The target is coenzyme PQQ synthesis protein D (PqqD) from Shimia.

Target sequence: MKNVGYQNASLCWQAARECSVETNSKGAILTERACGTRHYLNATAAIVYLLCDKCHSTEDIAGFIAEQFSLENLPIDDVQGALDQLQAKGLIQRG

Starting nanobody, numbered sequentially along the chain: QVQLVESGGGLVQPGRSLRLSCAASGYISSRRYVAWYRQAPGKQRELVASILGNGKINYADSVKGRFTISRDNGKNTVYLQMNSLKPEDTAVYYCNVNLLDYWGQGTQVTVSS

Co-folded model of the target and the binder:
């Protein structure tokens, strides 16, 4: 029973580097503090990134998006795609 | 779009407590993510506490054991109980449910001797 909580924590996502974040209804602009590189994220990717805070798993993020956009099913594949892209850019990592 | 109004901030001495409230202008599903964030001058907005749709609660490490997030779905309200306040908790506190659209004026919390 106690291992269920550890399971969820081991699947959490976090930011991999320090960025400043500017948001609006269409998405976000991330600016890396170390080099000034900018990344432009659409609304879904921005939400995914903002929930990479050491405490949210892929399923948690999908649940947020399903409720936010009134989806009938968890968009696990779309969320995983956004996570893969963010990870490939070095913006997030597994916690 | 749901609009959120934060209240309950103030100037307090270290070690004291405050309770923040966040009143929503429209219905908030019991499954909707709700969170408190804070932003100190010159710093980025950071997560303080959140409640996920499945009821899971998360806290930033800096506030664990001192702060408690809760929601009252009947009153469409989210709360943050802040105990054992420290000067580093000084910030404007915001509640939010959609991350991108609405970041209102927030409520100022100042912890100073």
């Amino acid at each position: 029973m106690k291992n269920v909580g550890y399971q969820n924590a081991s699947l959490c996502w976090q930011a991999a580097r320090e960025c400043s974040v500017e948001t609006n209804s269409k998405g976000a602009i991330l600016t890396e503090r170390a080099c000034g590189t900018r990344h432009y994220l659409n609304a879904t990717a921005a939400i995914v990134y903002l929930l990479c805070d050491k405490c949210h798993s892929t399923e948690d993020i999908a649940g947020f998006i399903a409720e936010q956009f009134s989806l009938e099913n968890l968009p696990i594949d779309d969320v995983q795609g956004a996570l893969d892209q963010l990870q490939a850019k070095g913006l997030i990592q597994r916690g | 779009q749901v609009q959120l109004v934060e209240s309950g901030g103030g100037l307090v001495q270290p070690g004291r407590s405050l309770r923040l409230s966040c009143a929503a202008s429209g219905y908030i599903s019991s499954r909707r993510y709700v969170a408190w964030y804070r932003q100190a001058p010159g710093k980025q907005r950071e997560l303080v506490a959140s409640i996920l749709g499945n009821g899971k609660i998360n806290y930033a490490d800096s506030v664990k054991g001192r702060f408690t997030i809760s929601r009252d779905n009947g009153k469409n309200t989210v709360y943050l109980q802040m105990n054992s306040l420290k000067p580093e908790d000084t910030a404007v506190y915001y509640c939010n449910v959609n991350l991108l659209d609405y970041w209102g004026q927030g409520t100022q919390v100042t912890v100073s001797s």

All structures and outcomes below are computed predictions, and none has been confirmed by experiment.

Round 1 introduces L52E/V97D into the starting nanobody, the initial reference. Leu52 in CDR2 lies against target Asp60, while Val97 in CDR3 only grazes target Phe64 and Gln68. The pair is predicted to be severely damaging, and no reliable binding mode emerges. Repulsion between Glu52 and Asp60, or the cost of charging a hydrophobic position, could be responsible.

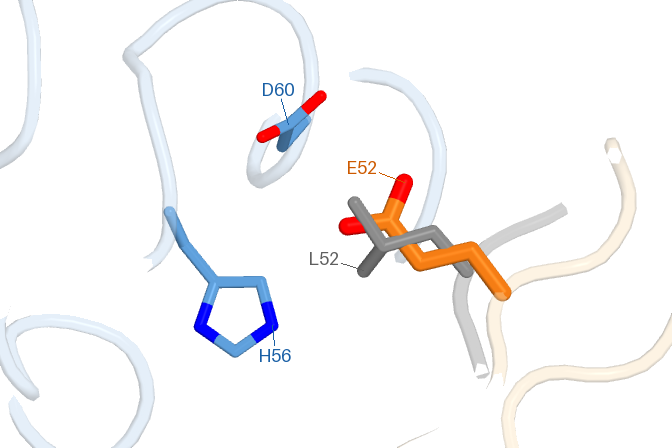
L52E is overlaid on the earlier pose near target His56 and Asp60, with the old side chain gray, the new one orange and target residues blue. Only one of the repeated predictions is pictured each time, with dashes for its possible hydrogen bonds; the text goes by what most predictions agree on, which may be fewer bonds.

Round 2 tests N58I in CDR2, where Asn58 contacts target Cys55. Predicted affinity decreases. The variant cannot be placed with confidence, so contacts offer no explanation, although a branched hydrocarbon may suit this spot less than a polar side chain.

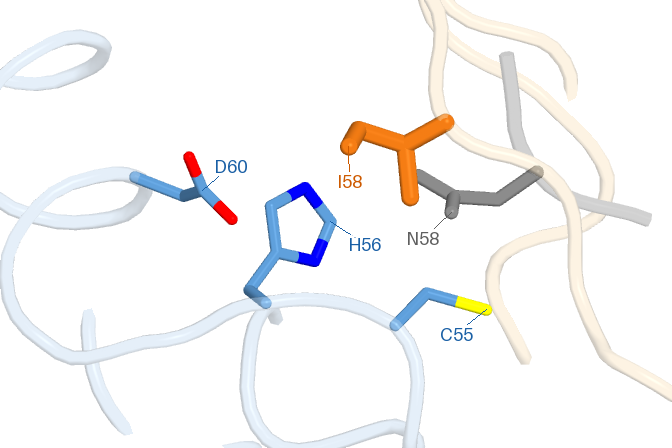
N58I is shown with target Cys55, His56 and Asp60.

Round 3 makes N98Y in CDR3, where Asn98 has only marginal contact with target Ile47, Phe64 and Gln68. The mutation is predicted to be tolerated, with essentially no change, and is not kept. Tyr98 rests against Gln68, but the larger ring apparently brings no net benefit.

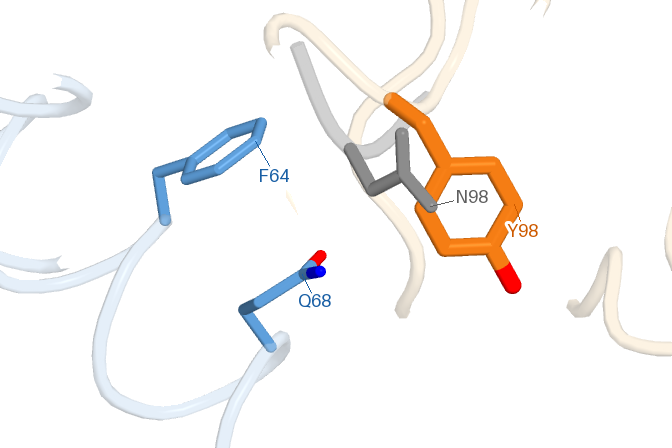
N98Y is shown with target Phe64 and Gln68.

In round 4, N58K replaces the asparagine beside target Cys55. Predicted affinity increases sharply, and the variant becomes the reference. Lys58 keeps the Cys55 contact and forms a salt bridge with target Asp60, while binder Leu100 gains contact with target Ser25. Lysine probably fits because its aliphatic stem can lie along Cys55 while its positive tip reaches the carboxylate, which binder Lys56 also engages.

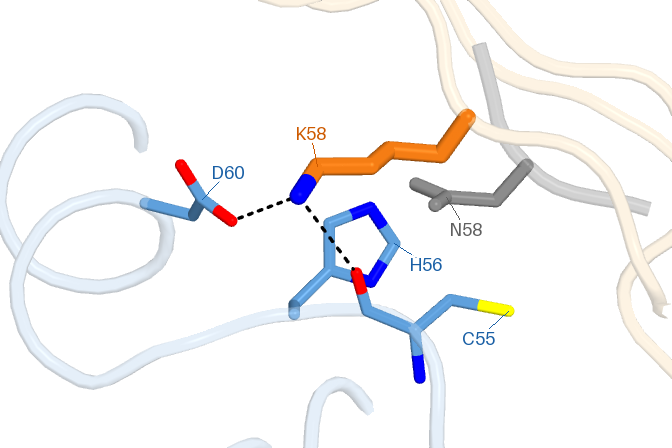
N58K is shown with target Cys55, His56 and Asp60.

Round 5 applies L52F to a leucine that now touches target His56 and Asp60. The variant comes out far behind in the prediction. Phe52 retains both partners and reaches target Phe64 and Glu67, and the backbone of binder Gly53 gains a hydrogen bond to Glu67. However, binder Tyr33 loses target Leu51. The bulkier ring may disturb neighboring packing that matters more than the added contacts.

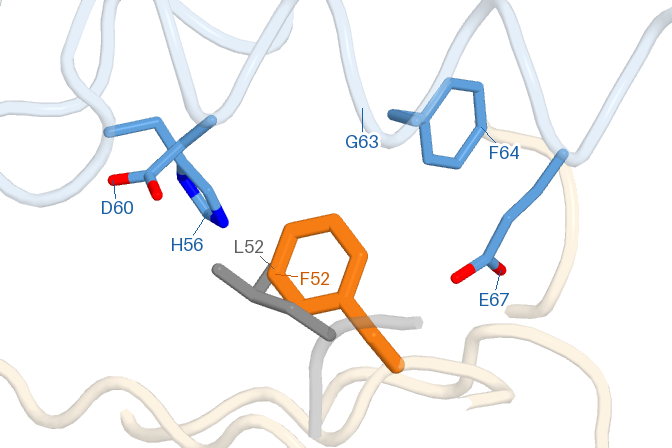
L52F is shown with target His56, Asp60, Gly63, Phe64 and Glu67.

Round 6 examines Y33L in CDR1, where Tyr33 spans target Leu51, His56 and Phe64. This is expected to reduce affinity greatly. Leu33 retains only Phe64, suggesting that the reach and flat face of the ring are needed to cover this patch.

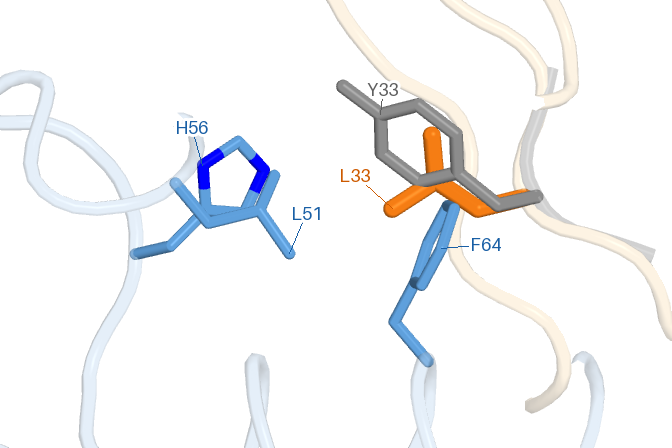
Y33L is shown with target Leu51, His56 and Phe64.

Round 7 turns to L100F in CDR3. Leu100 contacts target Thr23, Ser25, Ala43 and Ile47, and its backbone hydrogen-bonds to Thr23. Predicted affinity decreases steeply. Phe100 trades Ser25 and Ala43 for target Ala46 and Leu50 and loses the backbone bond, while binder Arg32 loses its hydrogen bond to target Gln68. The ring probably cannot seat as leucine does against this helix.

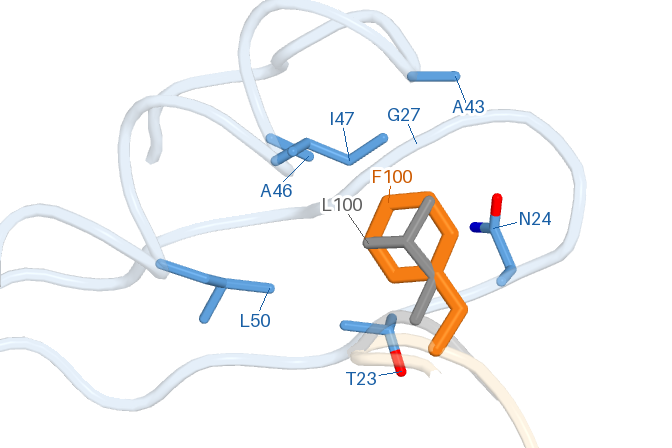
L100F is shown with target residues including Thr23, Ala43, Ala46, Ile47 and Leu50.

Round 8 combines S50E/L52S in CDR2. Ser50 hydrogen-bonds to target His56, and Leu52 sits against target His56 and Asp60. The combination is predicted to be highly damaging and yields no dependable complex. Added negative charge near Asp60 and lost leucine packing are both plausible causes, but they cannot be separated.

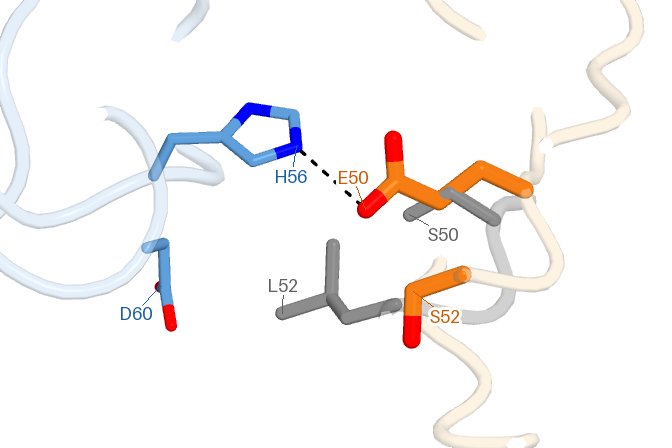
S50E/L52S is shown with target His56 and Asp60.

Round 9 pairs S29G/S50K, altering a CDR1 serine that skims target Glu67 and the serine bonded to target His56. The variant falls far behind in the prediction, and its placement is uncertain. Lysine may be too long for the space Ser50 occupies, though extra loop flexibility from Gly29 could also contribute.

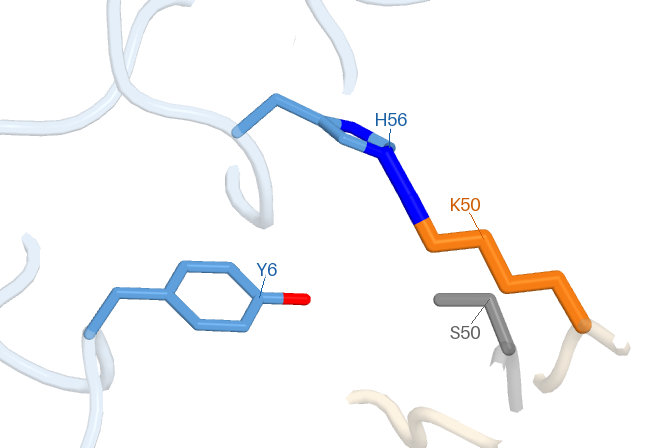
S50K is shown with target Tyr6 and His56.

Round 10 tests R32N in CDR1, where Arg32 hydrogen-bonds to target Gln68. The mutation is expected to enhance affinity and joins the reference. Asn32 has no persistent partner, but binder Arg31, Gln44 and Asn98 gain contacts with target Glu67, Glu18 and Gln68, respectively. Binder Leu100 loses its backbone bond to target Thr23 and its contact with Ser25. The benefit seems indirect, perhaps because the shorter side chain lets the interface settle differently.

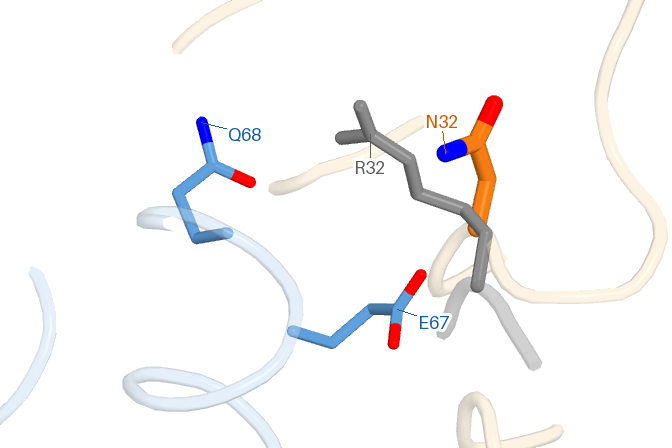
R32N is shown with target Glu67 and Gln68.

Round 11 introduces R31F/Y59F. Arg31 in CDR1 lies along target Glu67 and forms a salt bridge with it, while Tyr59 in CDR2 only brushes target Cys55. The pair is predicted to be advantageous, and both mutations are carried forward. Phe31 makes no lasting contact and Phe59 remains peripheral, but binder Asn32 now meets target Phe64 and Glu67 and hydrogen-bonds to Gln68. A shift in CDR1 may explain the gain, although neither mutation can be credited alone.

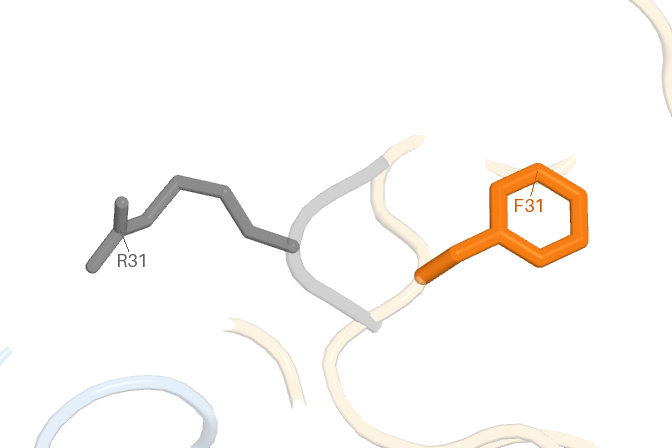
R31F is shown with the old binder overlaid on the new pose and no target residue near enough to draw.

Round 12 makes S50Q/N98Y. Ser50 still bonds to target His56, and Asn98 now lies against target Phe64 and Gln68. Predicted affinity decreases greatly, and no trustworthy arrangement is found. The earlier tolerance of N98Y casts suspicion on the longer side chain at position 50, but Asn98 has since become more involved, so either mutation could matter.

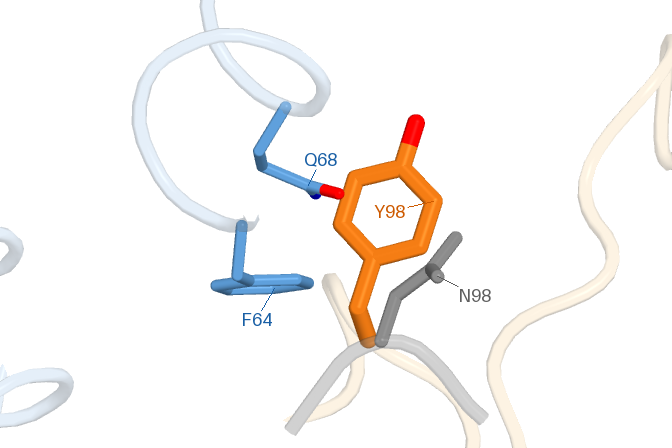
N98Y is overlaid on the earlier pose beside target Phe64 and Gln68.

In round 13, G53L adds a side chain to a CDR2 glycine in faint contact with target Glu67. It is predicted to be strongly damaging. Leu53 presses against Glu67, but binder Tyr33 loses target His56 and binder Asn98 loses target Phe64. Added bulk or reduced backbone freedom may pull these residues out of register.

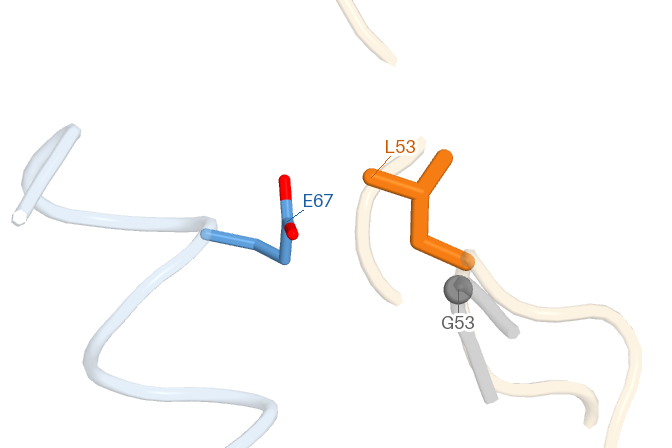
G53L is shown with target Glu67.

Round 14 examines K58I, replacing the lysine that contacts target Cys55 and His56 and pairs with Asp60. The variant comes out far behind in the prediction, without a well-defined binding mode. Isoleucine cannot form the salt bridge, which agrees with rounds 2 and 4 in suggesting that charge and reach matter here more than hydrophobicity.

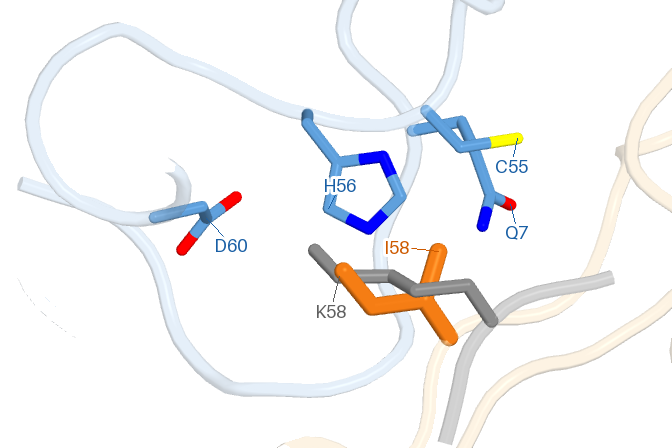
K58I is shown with target Gln7, Cys55, His56 and Asp60.

Round 15 applies N98P to the asparagine touching target Phe64 and Gln68. The mutation is expected to reduce affinity severely, and the geometry of the complex is unresolved. Since tyrosine is tolerated in round 3, the likely cause is specific to proline, which constrains the backbone and removes an amide hydrogen.

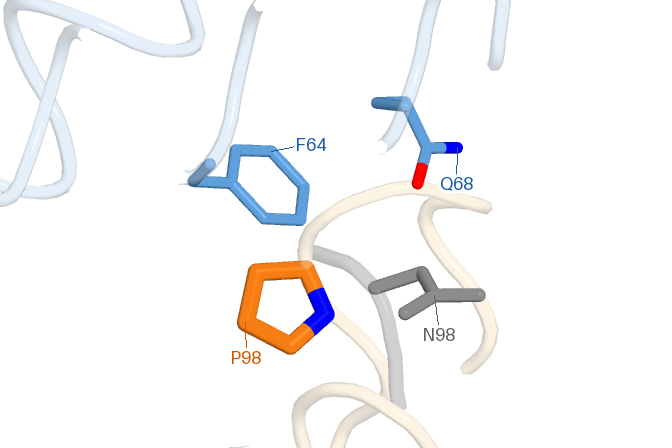
N98P is overlaid on the earlier pose beside target Phe64 and Gln68.

Round 16 tests L99M/L100T in CDR3. Leu99 nestles among target Ile47, Leu50, Leu51 and Phe64, while Leu100 contacts target Thr23, Ala43, Ala46 and Ile47. Predicted affinity decreases sharply, and no credible placement remains. A more flexible methionine and a smaller, polar threonine probably cover this hydrophobic surface poorly, though their separate effects are unknown.

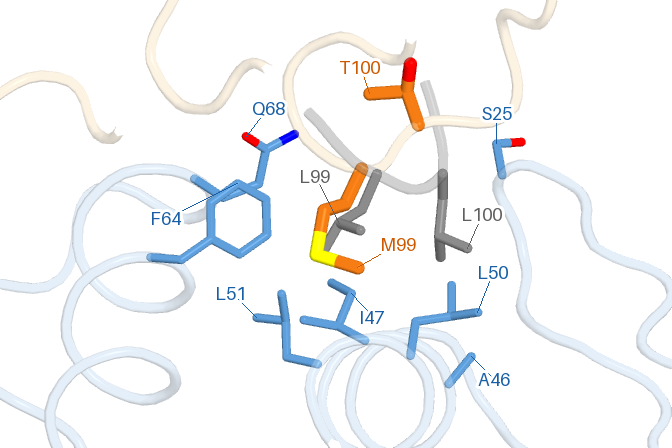
L99M/L100T is overlaid on the earlier pose among target residues including Ala46, Ile47, Leu50, Leu51 and Phe64.

The best design is the reference from round 11, carrying R31F/R32N/N58K/Y59F. It comes out far ahead of the starting nanobody in the prediction, and its interface is modelled with confidence.

Final sequence: QVQLVESGGGLVQPGRSLRLSCAASGYISSFNYVAWYRQAPGKQRELVASILGNGKIKFADSVKGRFTISRDNGKNTVYLQMNSLKPEDTAVYYCNVNLLDYWGQGTQVTVSS

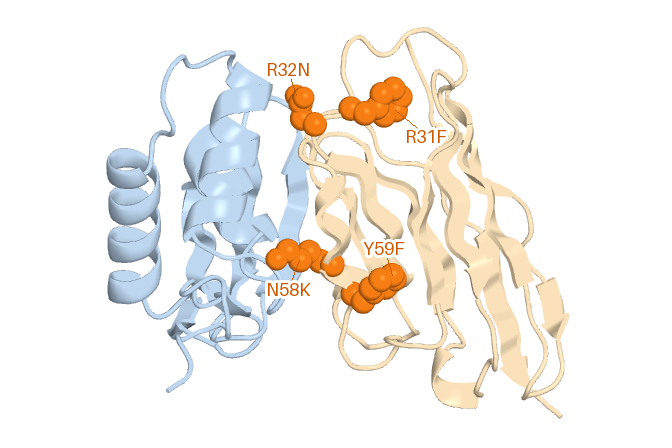
The final complex is shown with the target pale blue, the binder pale orange and side chains that differ from the start as orange spheres.

The predictions favor a binder that covers the target's hydrophobic helical surface, formed by Ala43, Ala46, Ile47, Leu50, Leu51 and Phe64, with closely fitted side chains: leucines at binder positions 99 and 100 and a tyrosine at 33. Beside that surface, they favor positive charge toward target Asp60, supplied by Lys56 and by Lys58, the clearest single improvement. Around target His56, the preferred arrangement is a small hydrogen-bonding Ser50 and a medium-sized Leu52, although position 50 is only varied together with other sites. Compact polar residues, Asn32 and Asn98, meet target Phe64 and Gln68. Binder Gln44, Leu47 and Asp101 also contact the target, but their importance is untested.

The predictions disfavor extra bulk at binder positions 52, 53 and 100, leucine in place of the ring at 33, isoleucine at 58 and proline at 98. Paired mutations also argue, less firmly, against long side chains at 50 and acidic ones at 52 or 97. A larger side chain that reaches new target residues is a poor trade in these models when it displaces established contacts.